# A nanobody interface on dTDP-4-dehydrorhamnose 3,5-epimerase

A protein surface made of strands and loops poses a mixed chemical problem: backbone groups, nonpolar side chains and charges lie close together, and a binder must compensate for the water it displaces from each. Here the surface belongs to a Flavobacteriaceae dTDP-4-dehydrorhamnose 3,5-epimerase, and the binder is a 124-residue nanobody. All structures and binding outcomes are computed predictions, not assay measurements.

Target sequence: MQFIETGFKDLWLIEPDIFQDQRGYFFEAFNAKEFKKSTGIDTVFVQQNQSKSTNNVLRGMHLQIGEAAQAKLVHILKGKVLDVVVDLRRGEPTFGNYYSVELSGENQRQLYVPRGMAHGFLVLEEDTLFTYSCDNYYNPQAELTLRYDDSDIQIEWPKLEGLKLSPKDQAGLDLKKVLEKMYG

Starting nanobody: EVQLVESGGGLVQPGGSLRLSCAASGRTSNVNVMGWYRQAPGKGRELVAGISARTGLAGYADSVKGRFTISRDNAKNTLYLQMNSLRPEDTAVYYCAFLVLLEVGDIYRLYPYWGQGTLVTVSS

A model of the two together, with the target as the first chain:
């Protein structure tokens, strides 16, 4: 496993060592010993989620606040997404900035998203299988949704022709309201 | 590429104030974060304050929160650090930094461009 610093604290891009032959491929998708050694992060994943999405689905930008805050390890089993995280941690130099990366079944890249970042993704292929492991349980009372098209963050999404969003994600809060709910 | 020049350091008594300036020149169009770092003798370089180029949101290290204010003047391409209620532990060389997302092999990473630093000494 190769651990790539993004320049955002505790936000890690992870590339697998893939062993491939005529039968297919094998790799270690997660190794807790290597993860702790390379990142210094001591975490236990307690919940794993999976979704299958059609092309042009956008989900996000989600986080849980307070004691229900979540770190996530994101992995696409099949298909392709543009994965995007927004840094909402006031103690970081990257506060108010976003990071984006393509994750796919072809590249098998994973993204470790620390607590305090809002997470979303745009599906770029049909039947994309999106998975992530969390270090804390789902708590709907602690969930906030930042607008994917927030006018201050200005995430540079690819062309969004035929975009599909849930009502919750369409009704996402602007940055100011999210920060008020996080920090009072 | 990006060139950064700090000024405004000096000797000040505990409880005093200083204002640091950082003049930027060169290619600044890809800057994501503009920030101040400091390095005390025998210690590593640490973040003091940063401001997002996109949003103008400012973040502060806990040790300076409430005492220091980062700001910018886009017309002058200048970054400021107002330091109030200075303490002896604030003694350090202060560096201006511009963080730029650079693409290397289709992966983005933040890369810092540094100024040469300005010394701040807080002593009675």
């Amino acid at each position: 496993m190769q651990f790539i610093e993004t320049g955002f604290k505790d936000l890690w891009l992870i590339e697998p060592d893939i062993f491939q032959d005529q039968r297919g491929y094998f790799f270690e998708a997660f190794n807790a010993k290597e993860f702790k050694k390379s990142t210094g992060i001591d975490t236990v994943f307690v919940q794993q989620n999976q979704s299958k999405s059609t092309n042009n689905v956008l989900r996000g930008m989600h986080l849980q606040i307070g004691e229900a805050a979540q770190a996530k390890l994101v992995h696409i089993l099949k298909g392709k997404v543009l994965d995007v995280v927004v840094d909402l941690r006031r103690g970081e130099p990257t506060f108010g900035n976003y990071y984006s990366v393509e994750l796919s079944g072809e590249n098998q890249r994973q993204l470790y998203v620390p607590r305090g970042m809002a997470h979303g993704f745009l599906v770029l292929e049909e039947d994309t299988l999106f998975t992530y492991s969390c270090d804390n349980y789902y708590n709907p009372q602690a969930e906030l949704t930042l607008r994917y098209d927030d006018s201050d963050i200005q995430i540079e999404w690819p062309k969004l022709e035929g975009l599909k969003l849930s009502p919750k994600d369409q009704a996402g809060l602007d940055l100011k309201k999210v920060l008020e709910k996080m920090y009072g | 590429e990006v060139q950064l020049v700090e000024s405004g350091g000096g000797l000040v008594q505990p409880g005093g104030s200083l204002r640091l300036s950082c003049a930027a020149s060169g290619r600044t169009s890809n800057v994501n974060v503009m920030g101040w770092y400091r390095q005390a003798p025998g210690k590593g370089r640490e973040l003091v304050a940063g401001i997002s180029a996109r949003t103008g949101l400012a973040g502060y290290a806990d040790s300076v929160k409430g005492r220091f204010t980062i700001s910018r003047d886009n017309a002058k391409n200048t970054l400021y650090l107002q330091m109030n209620s200075l303490r002896p532990e604030d003694t350090a060389v202060y560096y201006c930094a511009f963080l730029v997302l650079l693409e290397v092999g289709d992966i983005y990473r933040l890369y810092p461009y540094w100024g040469q630093g300005t010394l701040v000494t807080v002593s009675s």

Residues are numbered sequentially along each chain, not by an antibody scheme. Mutations always refer to the binder. Each variant is built from and compared with the reference, the best design up to that point.

## CDR3 and the loops around target Asn97

The first variant is D106T + L110K. In CDR3, Asp106 forms a salt bridge with target Arg109, while Leu110 pairs its backbone with target Thr6 and rests against Gly7 and Phe8. The pair is predicted to destabilize the complex greatly, and no reliable binding geometry emerges. Losing an ion pair and placing a charge beside an aromatic ring are both plausible costs.

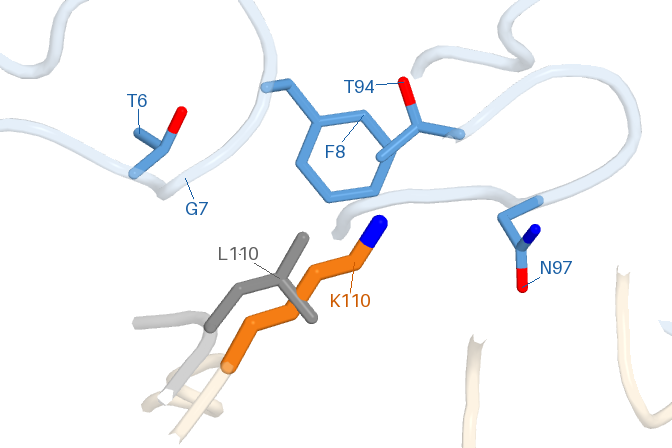
L110K, laid onto the earlier design's pose near target Thr6, Gly7 and Phe8, with the old side chain gray, the new one orange and target residues blue. Each close-up shows one of several predicted models, with close polar atoms joined by dashes; a bond that most other predictions lack is treated as absent in the text.

N32T + A58Y alters two peripheral residues: Asn32 in CDR1 grazes target Asn97, and Ala58 in CDR2 grazes target Phe95. The modelled interaction is essentially unchanged, so the reference stays. Thr32 packs against Asn97, Tyr58 finds no steady partner, and binder Tyr108 gains contacts with target Tyr99 and Ser100. These gains may be offset in CDR2, where Arg54 loses its salt bridge to target Glu156 and Thr55 leaves target Gly96 and Asp152.

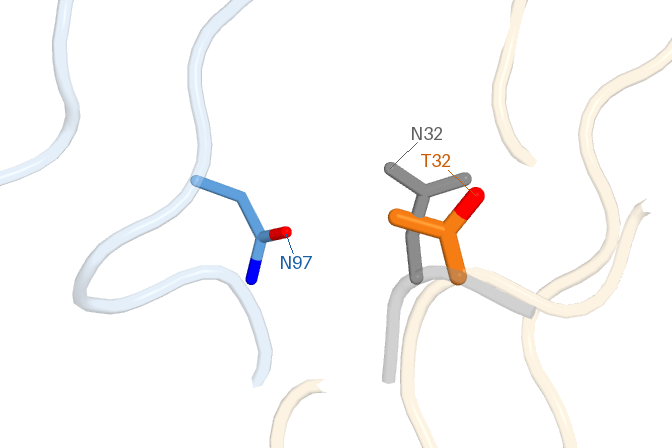
N32T beside target Asn97.

D106Y + Y108Q + R109H replaces the salt-bridging Asp106, Tyr108, whose backbone hydrogen-bonds to target Tyr99, and binder Arg109, which lies on target Ile4 and bonds to the backbone of Glu5. The modelled interaction gets weaker, with no dependable pose. Histidine may lack arginine's reach, but the three effects cannot be separated.

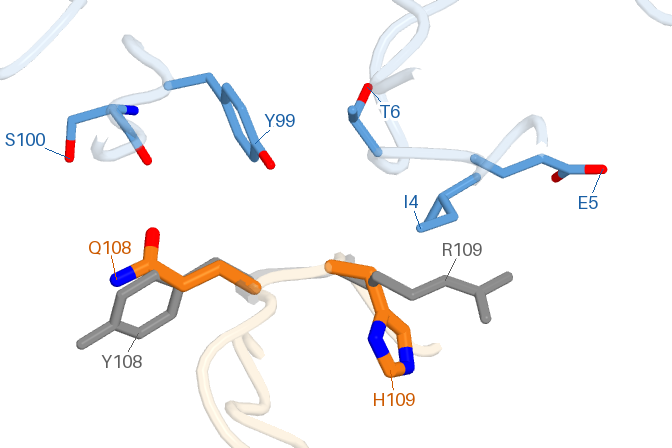
R109H and Y108Q near target Ile4, Glu5, Tyr99 and Ser100.

In S52T + A58L + G59R, three small CDR2 residues grow. Ser52 hydrogen-bonds to target Asn97, Ala58 brushes Phe95, and Gly59 lightly meets target Arg90, Glu92 and Phe95. A large destabilization is predicted, and the binder's placement becomes uncertain. Crowding could contribute, as could repulsion between the new arginine and target Arg90.

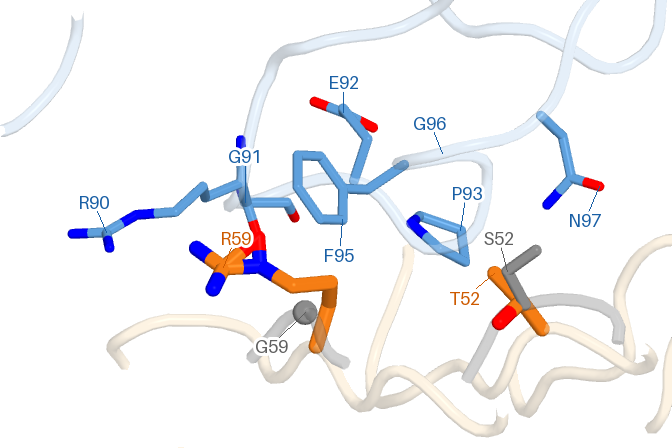
G59R and S52T near target Arg90, Glu92, Phe95 and Asn97.

G59D + R109Q puts an acid at the same lightly contacting glycine and removes the binder arginine that meets target Ile4 and Glu5. The modelled interaction gets much weaker, again without a settled pose. Aspartate may be ill suited to the neighborhood of target Glu92 and Phe95, while glutamine offers Ile4 a shorter nonpolar stem.

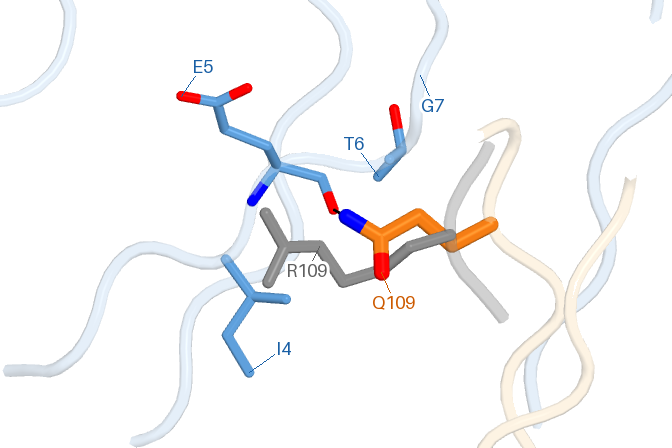
R109Q near target Ile4, Glu5 and Thr6.

N32R alone lengthens the CDR1 residue that skims target Asn97. It is predicted to destabilize the complex. No trustworthy pose results, so contacts cannot explain the loss.

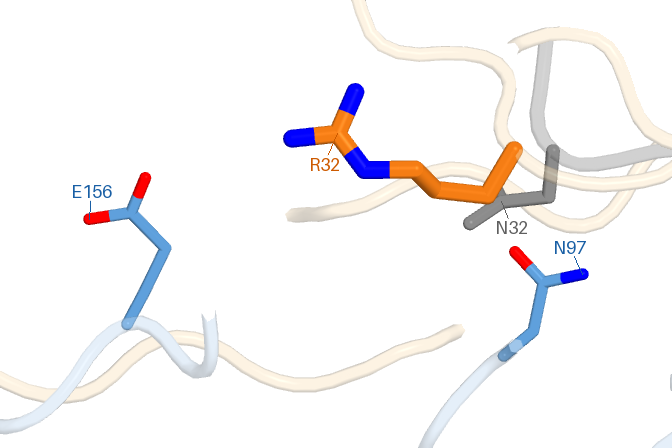
N32R near target Asn97 and Glu156.

## Contacts with target Tyr99, Glu156 and Phe95

Y108P changes the CDR3 residue whose backbone bonds to target Tyr99. The mutation is predicted to stabilize the complex, and this variant becomes the reference. Pro108 keeps the hydrogen bond and adds packing against Tyr99. Proline retains a carbonyl acceptor, its ring suits an aromatic neighbor, and its restricted backbone may hold the loop closer to its bound shape.

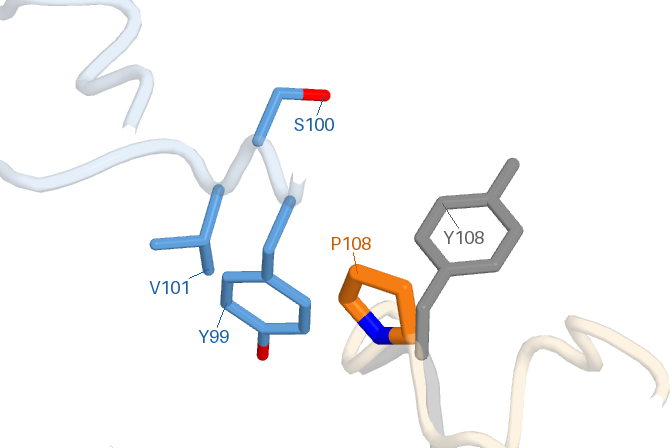
Y108P beside target Tyr99, Ser100 and Val101.

R54Y replaces a CDR2 arginine that packs against target Tyr98 and Ile153, bonds to the backbone of Gln154 and forms a salt bridge with Glu156. The modelled interaction weakens. Tyr54 makes only glancing contact with target Asp152, which suggests that a neutral ring cannot stand in for a flexible chain with a positive tip.

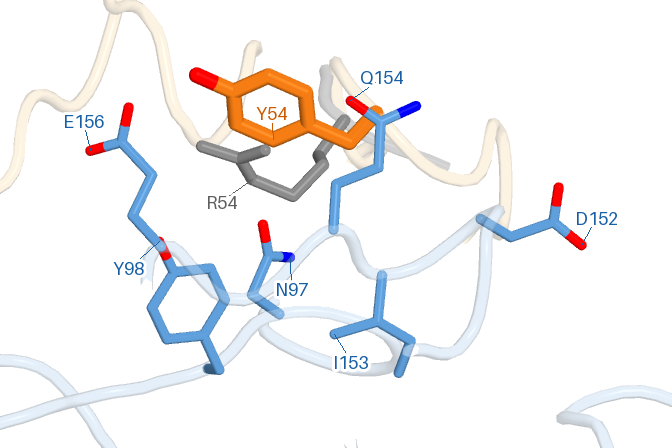
R54Y among target Tyr98, Asp152, Ile153, Gln154 and Glu156.

With S52E, the serine that hydrogen-bonds to target Asn97 becomes longer and negatively charged. The complex is predicted to be much less stable, and no clear pose remains. The site probably has little room beyond a small hydroxyl side chain, and partly burying a carboxylate would add a further cost.

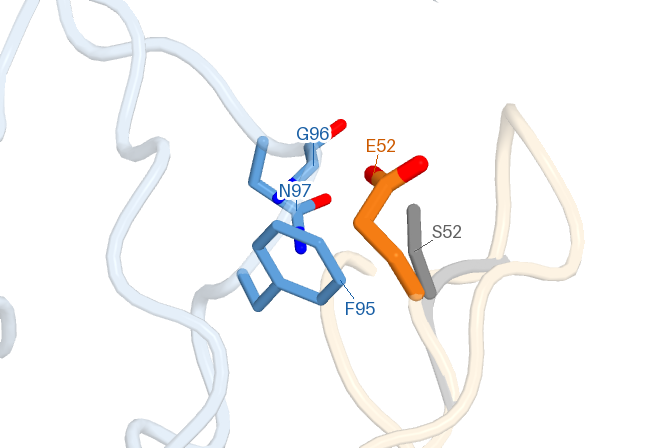
S52E, laid onto the earlier design's pose near target Phe95, Gly96 and Asn97.

L57D + A58V changes Leu57, which packs against target Phe95 and Leu179, and Ala58, which only brushes Phe95. The modelled interaction gets far weaker and the docking becomes unreliable. An acid facing two hydrophobic side chains is the likelier cause, although valine may contribute.

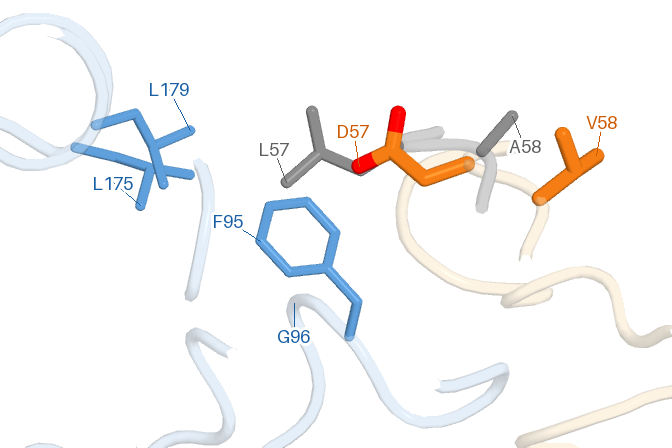
L57D and A58V near target Phe95, Leu175 and Leu179.

## Target Ile4, Phe8 and the neighboring surface

G59L + I107D + P108L spans two loops. Gly59 sits just within reach of target Arg90, Ile107 packs against target Ile4, Leu13 and Arg109, and Pro108 engages target Tyr99. Strong destabilization is predicted, with no well-defined pose. Aspartate would bring charge into a largely nonpolar contact, and the loss of proline could loosen CDR3.

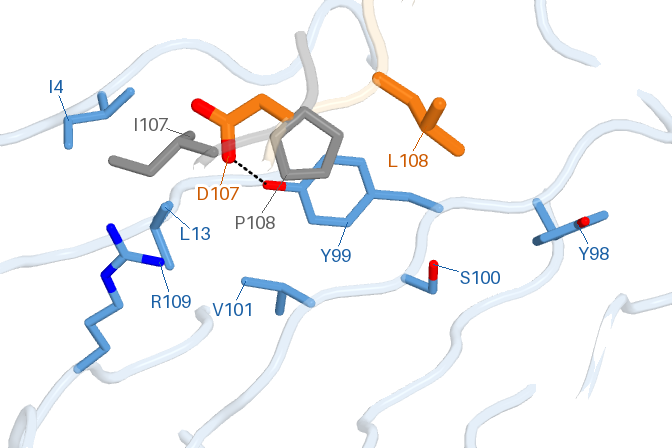
I107D and P108L near target Ile4, Leu13, Tyr99 and Arg109.

R54S + L110Y shortens the arginine paired with target Glu156 and enlarges the leucine lying along target Thr6, Gly7 and Phe8. The modelled interaction gets much weaker. Tyr110 preserves the leucine's contacts, whereas Ser54 only skims target Gly96, Asn97, Asp152 and Ile153. Together with R54Y, this points to the missing arginine, without clearing the tyrosine.

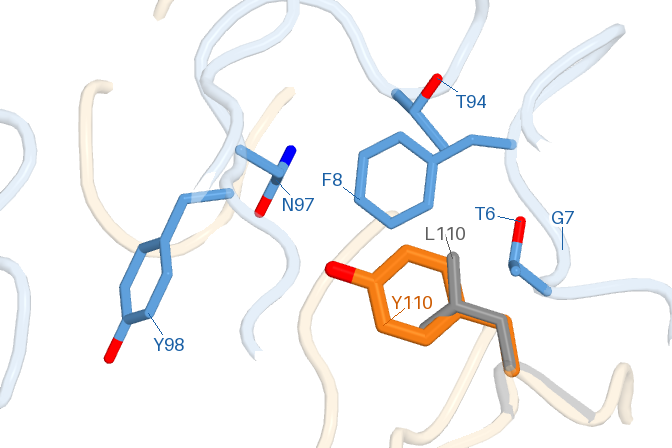
L110Y beside target Thr6, Gly7 and Phe8.

## CDR1 and the target's Pro93 to Tyr98 segment

N32R + T55S + V104T changes Asn32, at the margin of target Asn97, Thr55, which packs against target Gly96, Asp152 and Ile153, and Val104, which has no steady contact. Together they are predicted to stabilize the complex, and all three enter the reference. Arg32 bonds through its backbone to Asn97, packs against target Tyr98 and hydrogen-bonds to that residue's backbone. Ser55 retains only Asp152, Thr104 stays unengaged, and binder Leu57 loses target Leu179.

Since N32R alone was unfavorable on the starting design, its effect appears to depend on context. The smaller Ser55 may let the loops settle differently, but the earlier Y108P could also matter.

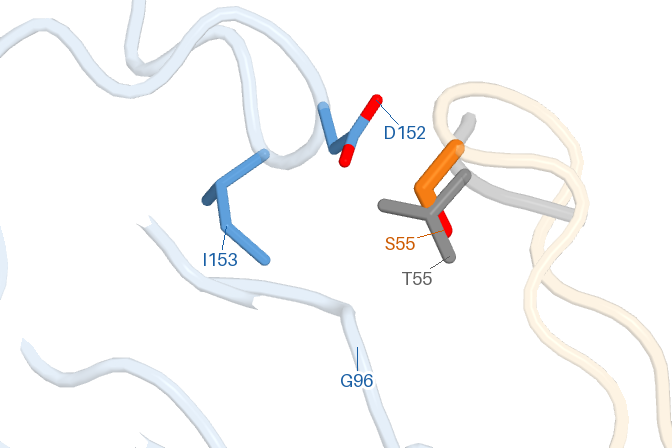
T55S near target Gly96, Asp152 and Ile153.

R32S + V33Y removes that arginine from target Asn97 and Tyr98 and enlarges Val33, which rests on target Pro93 and Thr94. A large loss of stability is predicted, and the binder has no convincing placement. Serine cannot match arginine's reach, and tyrosine may overfill the valine's space.

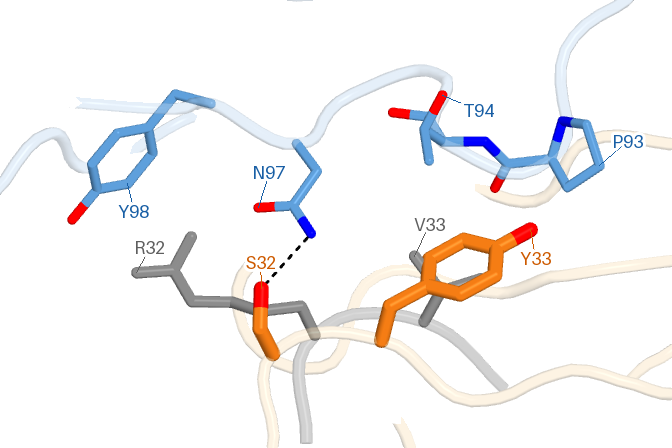
V33Y and R32S near target Pro93, Thr94, Asn97 and Tyr98.

## The CDR3 backbone and the CDR2 edge

L102R + D106G changes Leu102, which has no lasting target contact, and Asp106, which in this reference only grazes target Arg109. The modelled interaction gets stronger, and both mutations are kept. The backbones of Gly105 and Gly106 now hydrogen-bond to target Arg109, although binder Arg54 loses a hydrogen bond to target Tyr98. Glycine's flexibility may let the loop turn its carbonyls toward the target arginine. Arg102 remains unengaged, but an indirect contribution is possible.

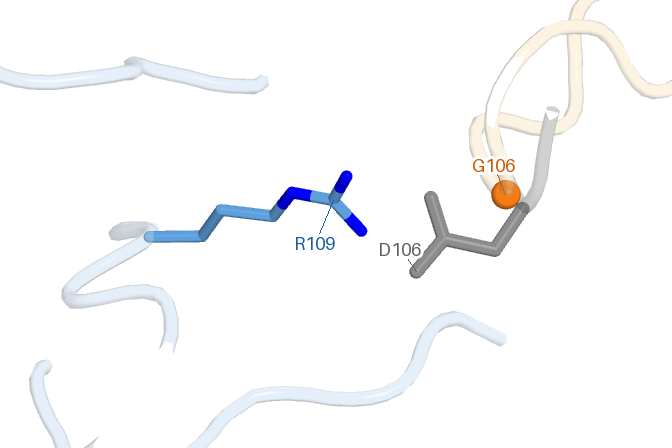
D106G beside target Arg109.

G59V + G105Q gives side chains to Gly59, in slight contact with target Arg90 and Phe95, and Gly105, whose backbone bonds to target Arg109. The pair is predicted to stabilize the complex and is adopted. Val59 packs against Phe95, and Gln105 keeps the backbone bond. A compact nonpolar group plausibly suits the aromatic ring. Arginine, aspartate and leucine at position 59 all appeared in unfavorable variants, but always alongside other mutations.

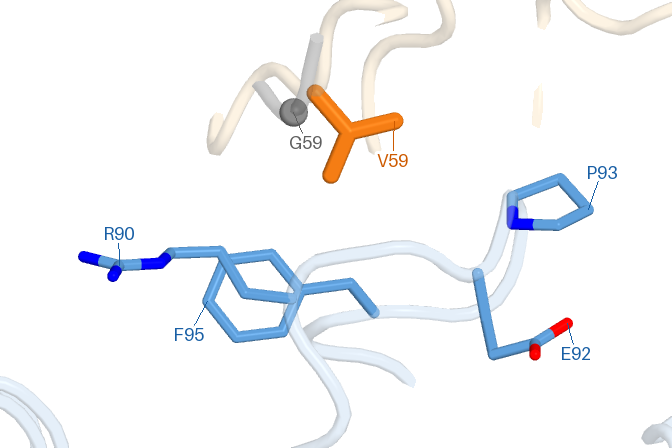
G59V near target Arg90, Glu92, Pro93 and Phe95.

## The interface as a whole

This last variant is the best overall, carrying N32R + T55S + G59V + L102R + V104T + G105Q + D106G + Y108P. Its modelled interaction is much stronger than that of the starting design, and its interface is predicted with confidence.

Final nanobody: EVQLVESGGGLVQPGGSLRLSCAASGRTSNVRVMGWYRQAPGKGRELVAGISARSGLAVYADSVKGRFTISRDNAKNTLYLQMNSLRPEDTAVYYCAFLVLRETQGIPRLYPYWGQGTLVTVSS

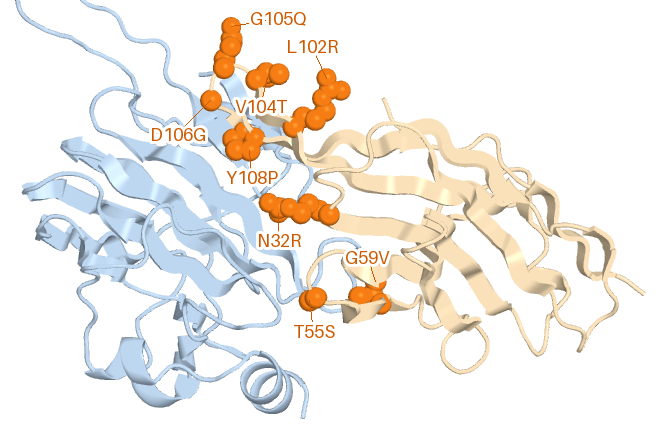
The final complex, with the target pale blue, the binder pale orange and side chains that differ from the start shown as orange spheres.

In CDR3, the predictions favor backbone hydrogen bonds supported by nonpolar packing. Binder positions 105 and 106 offer their backbones to target Arg109, Ile107 covers target Ile4 and Leu13, and Pro108 meets target Tyr99 and Val101. Binder Arg109 lies on target Ile4, and Leu110 follows target Thr6 to Phe8.

In the other loops, they favor arginine at 54 for target Glu156 and Gln154, and arginine at 32 for target Tyr98, given suitable neighbors. Small hydroxyl side chains suit 52 and 55. Aliphatic residues suit the rest, with Val33 and framework Leu47 on target Pro93, and Leu57 and Val59 on target Phe95.

The clearest predicted liabilities are replacing Arg54 and placing glutamate at 52. On evidence from combined mutations only, the predictions also discourage charges at 57, 59, 107 and 110, and a bulky ring at 33.